Scientist: The target is an RNA-binding protein, or possibly one domain of it, from the Bacteroidota/Chlorobiota group.

Target sequence: MVSGSYKSPQPLKEVFNNLISGLGWEELVKQERVPELWKEIVGDRIAEKAGYVRFENGILFIRVDSSVWRSELFLRKESFKNEINKRYGSKIVDEIVIR

Starting nanobody: QVQLVESGGGLVQAGGSLRLSCAASGRRWHTIIVGWFRQAPGKEREIVGAILHSGSKAYYADSVRGRVTISRDYAQNTVYLQMNSLKPEDTAVYYCAALVLDLDSGSSENELDFYWGQGTQVTVSS

Numbering sequentially along each chain, what does the site look like?

Colleague: It is mostly helical. Target Leu12, Phe16, Leu19, Ile20, Leu23, Trp25 and Leu28 form a hydrophobic surface, beside a charged stretch containing Glu32, Arg33, Glu36 and Glu40. Every structure and binding outcome here is computed, not measured in a lab.

Scientist: The starting nanobody is our incumbent. True or false: changing its Leu52 to Trp and Tyr115 to Phe weakens predicted binding.

Colleague: True. Leu52, in CDR2, rests against target Trp25, Leu28 and Glu32, while Tyr115, in CDR3, has no consistent contact. The variant cannot be placed reliably, so crowding by the larger tryptophan is only a guess.

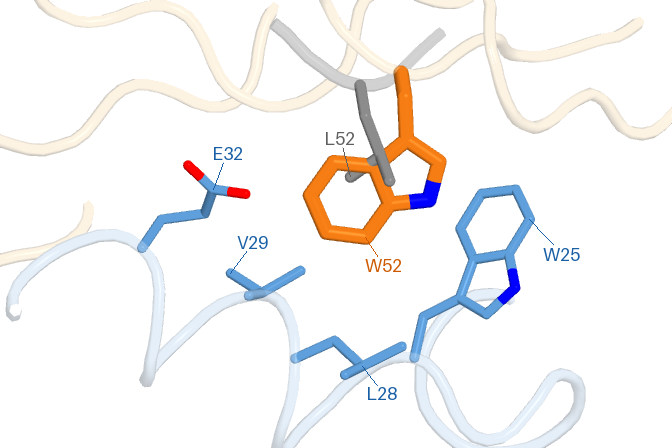
Leu52 to Trp near Trp25, Leu28, Val29 and Glu32, with the old side chain gray, the new one orange and target residues blue. Only one of the repeated predictions is pictured each time, with dashes for its possible hydrogen bonds; the text counts only contacts that most of the models share.

Scientist: Would Gly35 to Pro, Glu109 to Asp and Leu112 to Glu be worth keeping?

Colleague: Not especially; predicted binding barely changes. In CDR1, Pro35 meets target Phe16 and Leu19, where glycine only grazed Phe16. In CDR3, position 109 loses its faint contacts and position 112 leaves target Arg33. The binder shifts and sheds other hydrophobic contacts, so gains and losses may cancel.

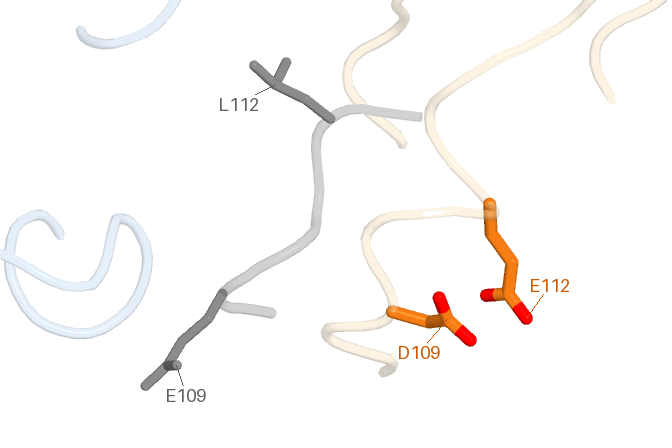
Glu109 to Asp and Leu112 to Glu, with the old binder laid onto the new pose and no target residue close enough to draw.

Scientist: Should I prioritize Tyr59 to Leu with Tyr115 to Phe?

Colleague: No, predicted binding falls. Tyr59, in CDR2, covers target Leu19, Leu23 and Trp25. Leucine keeps the leucine contacts but misses Trp25, perhaps for want of a flat ring. Position 115 stays off the target, though its contribution cannot be separated.

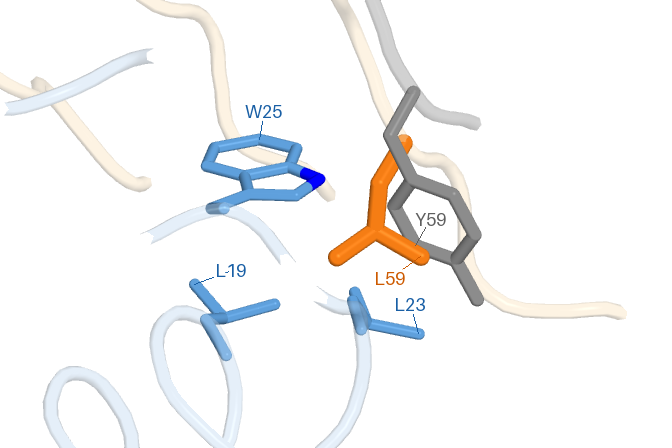
Tyr59 to Leu beside target Leu19, Leu23 and Trp25.

Scientist: True or false: Ile32 to Tyr, Leu52 to Val and Ala58 to Ile together lower predicted affinity.

Colleague: True. In CDR1, position 32 trades target Val29 for Arg33 while keeping Glu32. The shorter Val52 retains only Trp25, and position 58 just brushes that ring either way. Reduced hydrophobic contact could explain the decline.

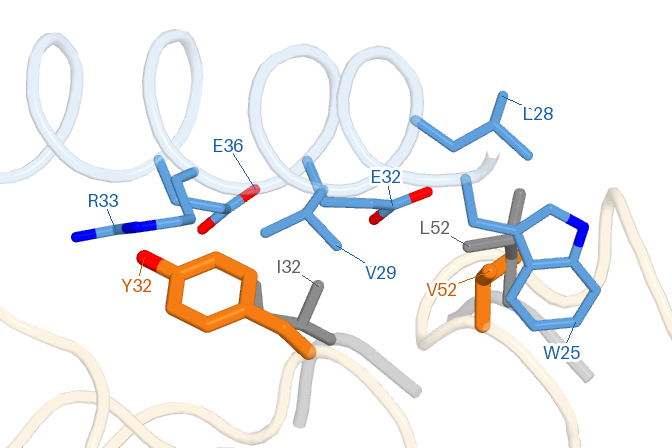
Ile32 to Tyr and Leu52 to Val among target Trp25, Leu28, Val29, Glu32, Arg33 and Glu36.

Scientist: If Leu52 to Ser and Tyr59 to His were adopted, would they be worth keeping?

Colleague: Not particularly; computed binding is about level. Ser52 touches only target Leu28. His59 gives up target Leu19 but holds Leu23 and Trp25. Position 52 evidently need not be large, and a ring at 59 may preserve what matters there.

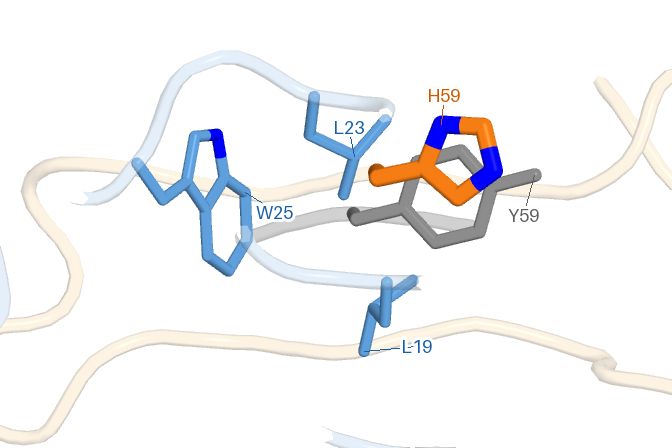
Tyr59 to His next to target Leu19, Leu23 and Trp25.

Scientist: Should I put Ser56 to Arg with Asp113 to Tyr high on my list?

Colleague: Yes, predicted binding rises, and this design becomes the incumbent. Ser56, in CDR2, hardly reached target Glu32. The long, positive arginine forms a salt bridge with it and a hydrogen bond to target Gln31. Position 113, in CDR3, has no lasting contact before or after. Arginine is the likelier contributor, although the pose also moves.

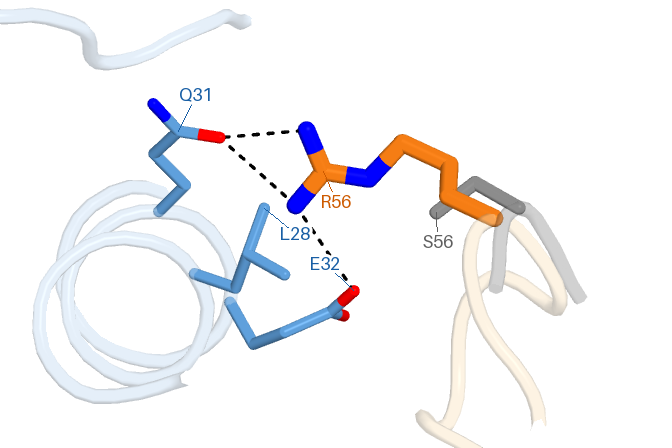
Ser56 to Arg near target Leu28, Gln31 and Glu32.

Scientist: True or false: with Ile32 to Tyr and Phe114 to Asp, modelled binding is weaker than the incumbent's.

Colleague: True. Tyr32 again loses target Val29. Asp114, in CDR3, stays against target Leu12, Lys13 and Phe16 and adds a hydrogen bond to the Lys13 backbone as the binder shifts. Both designs carrying Tyr32 decline, which casts suspicion on it, but a charge against hydrophobic residues could also cost something.

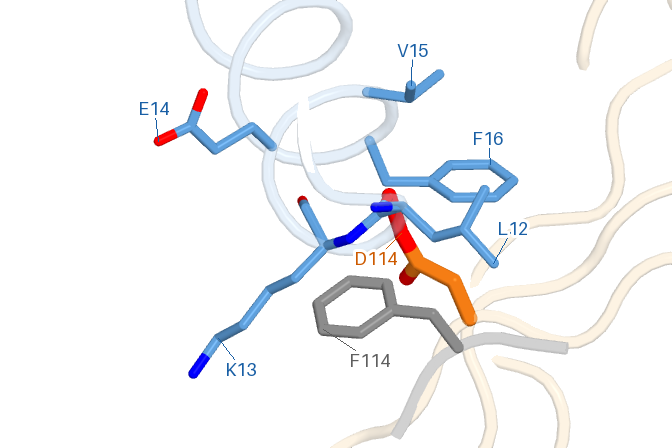
Phe114 to Asp alongside target Leu12 through Phe16.

Scientist: Would His30 to Lys, Arg56 to Asn and Leu112 to Arg be worth adopting?

Colleague: No, predicted binding declines. Lys30, in CDR1, lies against target Glu36 as histidine did. Asn56 loses the bonds to target Gln31 and Glu32. Arg112 hydrogen-bonds to target Asn17 but puts positive charge near target Arg33. The pose moves, and binder Arg28 loses its salt bridge to target Glu40. Poorer charge matching is a plausible cause.

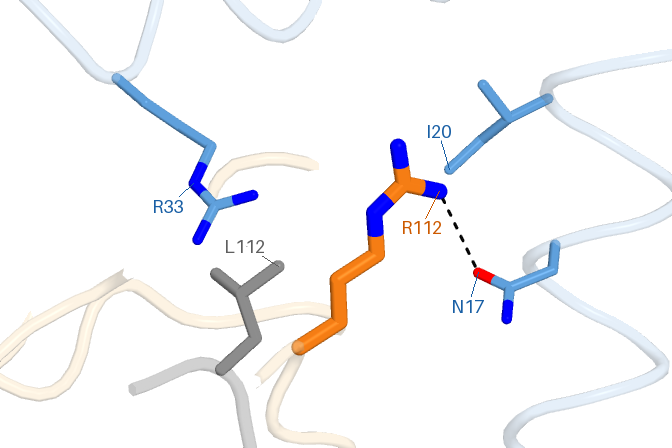
Leu112 to Arg near target Asn17, Ile20 and Arg33.

Scientist: Should I prioritize Ile51 to Phe, Arg56 to Glu and Leu103 to Ile?

Colleague: No, computed binding drops. Position 51, in CDR2, only skims target Trp25 either way, and Ile103, in CDR3, loosens the contact with target Glu40. Glu56 no longer engages target Gln31 or Glu32, whose negative charge it now shares. Both replacements of Arg56 accompany declines, supporting a role for its salt bridge.

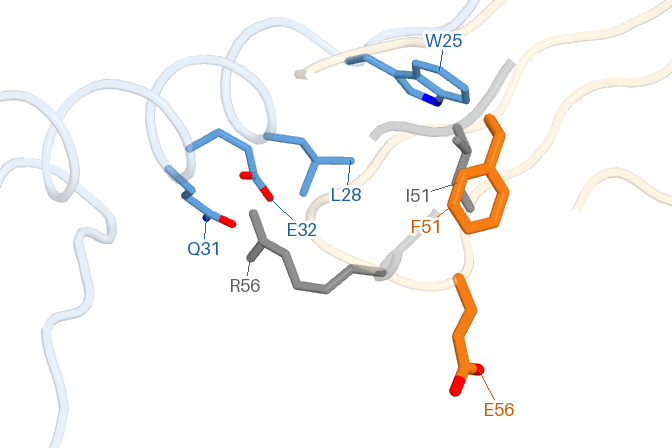
Arg56 to Glu and Ile51 to Phe near target Trp25, Leu28, Gln31 and Glu32.

Scientist: True or false: Leu52 to Val, Leu103 to Asp and Tyr115 to His weaken predicted binding.

Colleague: False; it strengthens, and all three substitutions enter the incumbent. This time Val52 keeps target Trp25, Leu28 and Glu32. His115 grazes target Leu12 as tyrosine did, and Asp103 trades contact with target Glu40 for a potential repulsion from it. Those contacts don't explain the gain, but the accompanying shift might. Binder His30 now hydrogen-bonds to Glu40 as Arg28 lets go, and Ile32 trades target Val29 for Glu36.

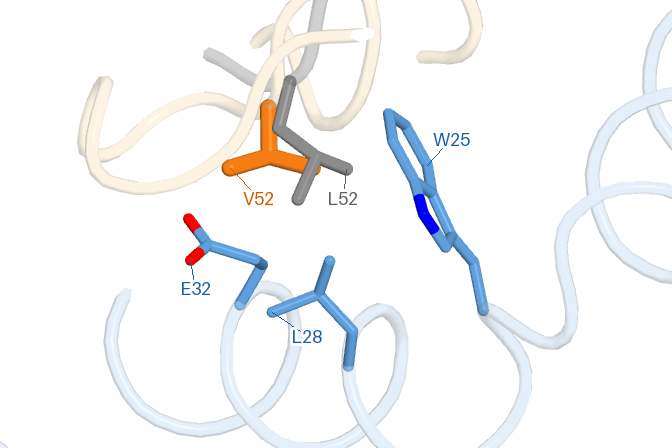
Leu52 to Val against target Trp25, Leu28 and Glu32.

Scientist: Are Ile32 to Val and Ser54 to Leu worth keeping?

Colleague: No, predicted binding falls sharply. Val32 keeps target Arg33 and reaches Val29 but leaves Glu32 and Glu36. Ser54, in CDR2, hydrogen-bonds to target Glu32 through both backbone and side chain, whereas leucine merely leans on it. Binder His53 and His30 lose hydrogen bonds too, suggesting that a connected polar network unravels.

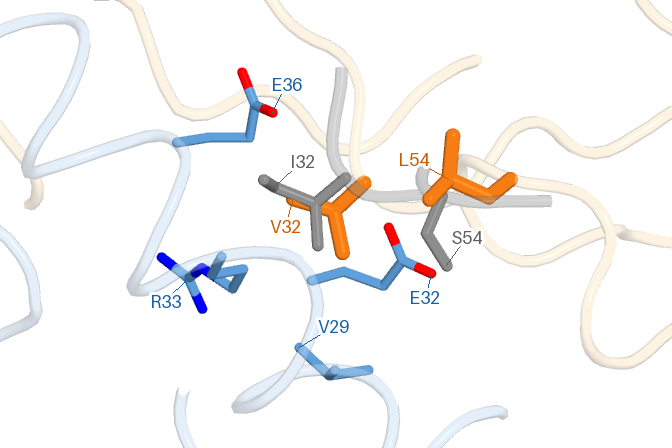
Ile32 to Val and Ser54 to Leu near target Val29, Glu32, Arg33 and Glu36.

Scientist: Should I prioritize His53 to Trp, Ser105 to Asp and Tyr113 to Thr?

Colleague: No, modelled binding is far weaker. His53, in CDR2, hydrogen-bonds to target Glu32 and Glu36, while tryptophan finds no stable partner. Tyr113, by now against target Leu12, Lys13 and Phe16, loses those contacts as threonine. Position 105, in CDR3, stays clear of the target. With polar and hydrophobic contacts lost together and the pose moving, the cause is ambiguous.

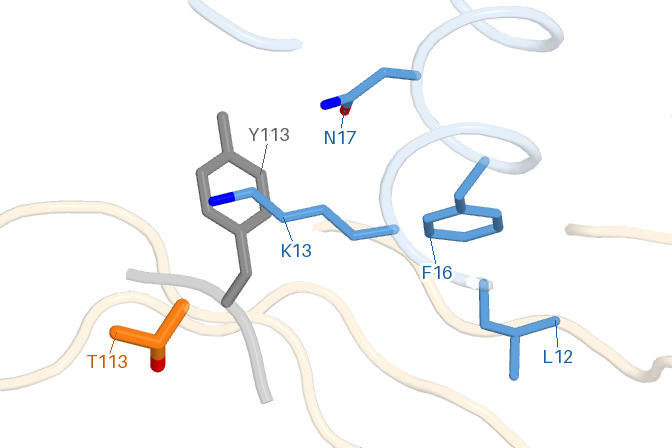
Tyr113 to Thr near target Leu12, Lys13, Phe16 and Asn17.

Scientist: True or false: Ser54 to Leu, Ala98 to Leu and Ser105 to Ala reduce predicted affinity.

Colleague: True, by a wide margin, and no dependable arrangement emerges. In the incumbent, Ala98, in CDR3, brushes target Phe16, and Ser105 has no partner. Leucine at 54 again removes the hydroxyl that bonds to target Glu32. Its presence in both steep declines suggests that serine matters, though it never changes alone.

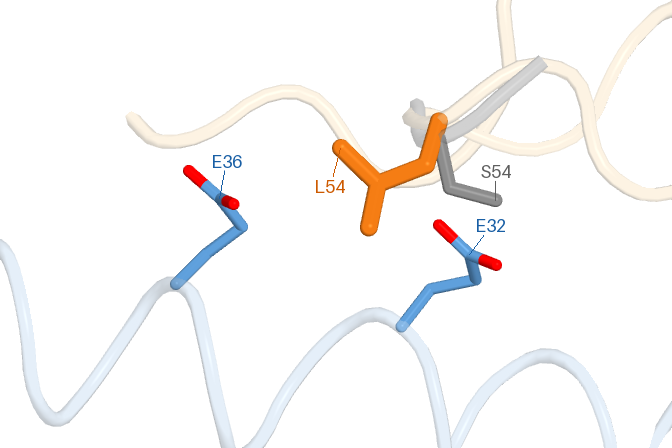
Ser54 to Leu near target Glu32 and Glu36, with the variant laid onto the earlier design's pose.

Scientist: If Tyr59 to Arg and Asn110 to His were adopted, would they earn their place?

Colleague: No, computed binding drops steeply. Tyr59 lies against target Leu23 and Trp25, a poor setting for a charge. Asn110, in CDR3, hydrogen-bonds through its backbone to target Arg33 and also bonds to the target's Tyr88 backbone. Either substitution could be disruptive, but the variant's placement is too uncertain to tell.

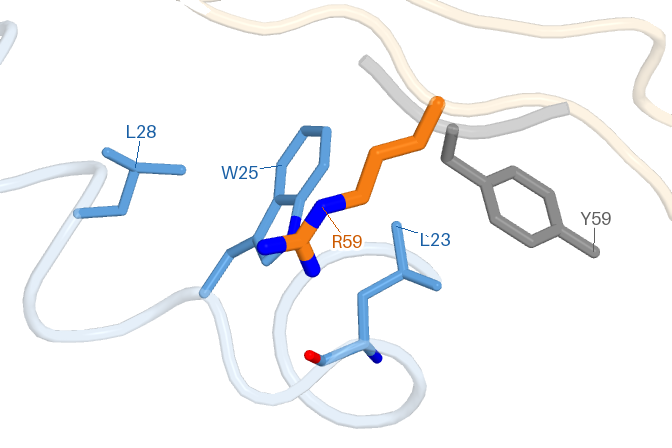
Tyr59 to Arg near target Leu23, Trp25 and Leu28, with the variant laid onto the earlier design's pose.

Scientist: Should I prioritize His30 to Arg with Phe114 to Asp?

Colleague: Yes, predicted binding rises, making this the incumbent. His30 hydrogen-bonded to target Glu36 and Glu40. Arginine forms salt bridges with both and with Asp44, and also touches Lys39. Its broad, positive tip suits that acidic cluster and probably drives the gain. Position 114 now only grazes the target with either residue, which may be why aspartate is tolerated here. Binder Tyr113 loses its close contacts.

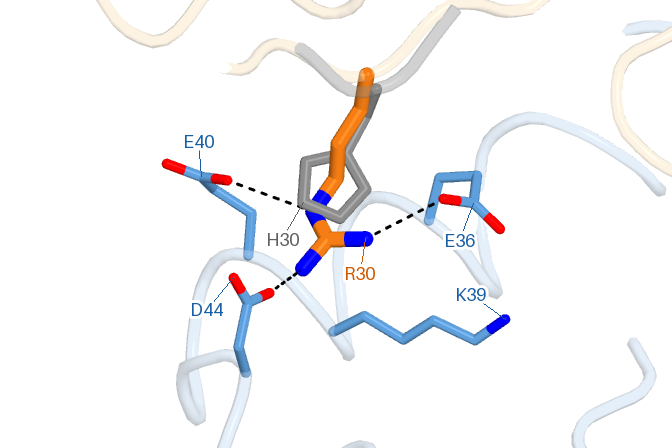
His30 to Arg among target Glu36, Lys39, Glu40 and Asp44.

Scientist: True or false: Ala97 to Ile, Leu101 to Phe and Ser107 to Asn, all in CDR3, weaken predicted binding.

Colleague: True, greatly. Ile97 touches target Leu12 and Phe16 as alanine did, and position 107 remains unengaged. Phe101 keeps target Leu37 and Glu40 but loses Arg33 and Glu36. Binder Trp116 also loses its hydrogen bond to the target's Gln10 backbone. The bulkier side chains may prevent close seating.

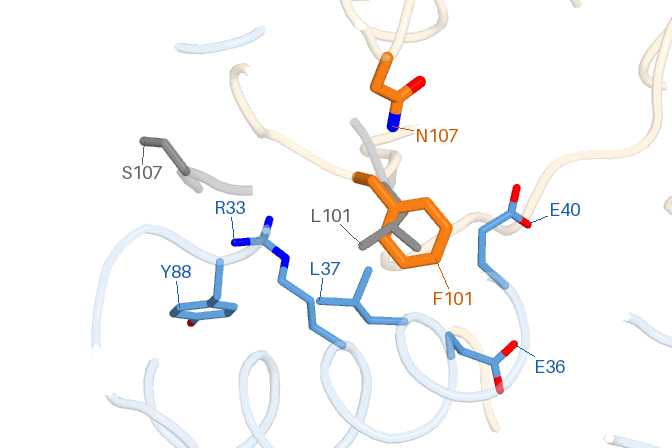
Leu101 to Phe and Ser107 to Asn near target Arg33, Glu36, Leu37, Glu40 and Tyr88.

Scientist: Would Leu99 to Phe and Gly106 to Ser, also in CDR3, be worth keeping?

Colleague: No, predicted binding declines heavily. Phe99 adds target Ile20 to leucine's contact with Phe16, and position 106 stays off the target. However, the binder shifts, Arg30 loses target Lys39 and Asp44, and Trp116 loses its bond to target Gln10. Extra local contact seems to come at the expense of the wider fit, though replacing glycine could also constrain the loop.

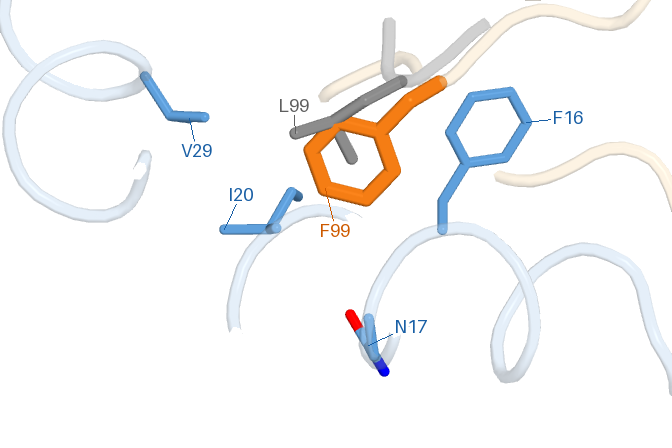
Leu99 to Phe near target Phe16, Asn17, Ile20 and Val29.

Scientist: Should I prioritize Thr31 to Leu with Tyr113 to Phe?

Colleague: There's no particular reason; computed binding is essentially unchanged. Position 31, in CDR1, loses a glancing contact with target Glu36, and either ring at 113 just skims target Leu12. Both positions appear peripheral in this pose, and the incumbent stays.

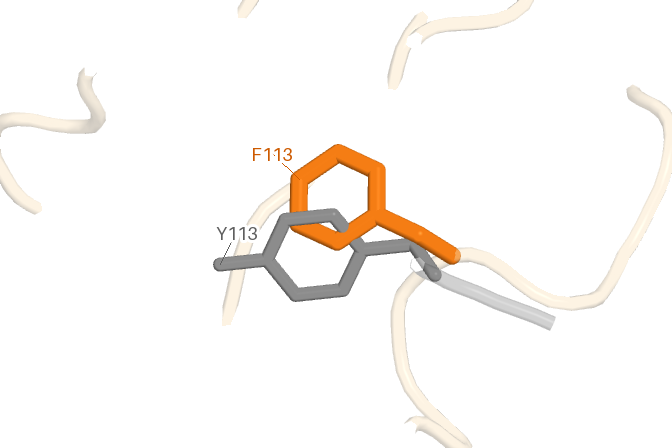
Tyr113 to Phe, with no target residue close enough to draw.

Scientist: Which design comes out best overall?

Colleague: The one carrying His30 to Arg, Leu52 to Val, Ser56 to Arg, Leu103 to Asp, Asp113 to Tyr, Phe114 to Asp and Tyr115 to His. It is predicted to bind far better than the starting nanobody, with a confidently modelled interface.

Final sequence: QVQLVESGGGLVQAGGSLRLSCAASGRRWRTIIVGWFRQAPGKEREIVGAIVHSGRKAYYADSVRGRVTISRDYAQNTVYLQMNSLKPEDTAVYYCAALVLDDDSGSSENELYDHWGQGTQVTVSS

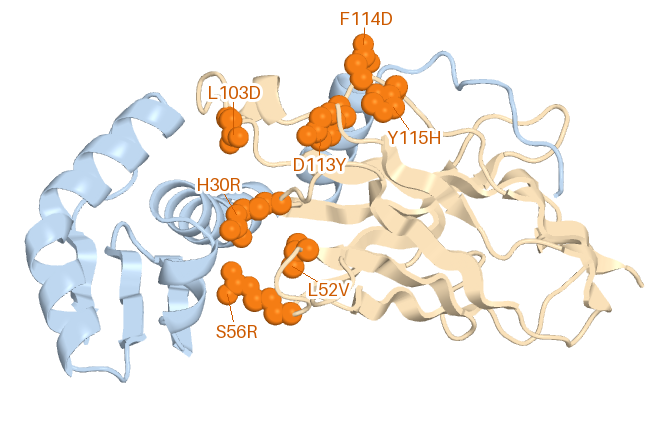
The whole final complex, with the target pale blue, the binder pale orange and side chains that differ from the start as orange spheres.

Scientist: So what does this target want from a binder?

Colleague: The predictions favor long, positive side chains facing its acidic stretch: binder Arg30 for target Glu36, Glu40 and Asp44, and Arg56 for target Glu32 and Gln31. Between them, binder His53 and Ser54 supply hydrogen bonds to Glu32 and, from His53, Glu36.

On the hydrophobic surface, they favor a ring at binder position 59 against target Leu23 and Trp25, a modest side chain at 52, and compact aliphatic residues at 97 and 99 against target Phe16. Binder Ile32 and Leu101 fit along the charged stretch. Ile33, Phe37, Ile47 and Trp116 add hydrophobic contact, but are never varied.

The predictions argue against removing Arg56, putting leucine at 54 or charge at 59, and adding bulk at 32, 53, 97, 99 or 101. Since substitutions always come in groups, each preference is an inference, best supported where a pattern recurs, as with Ser54 and Arg56.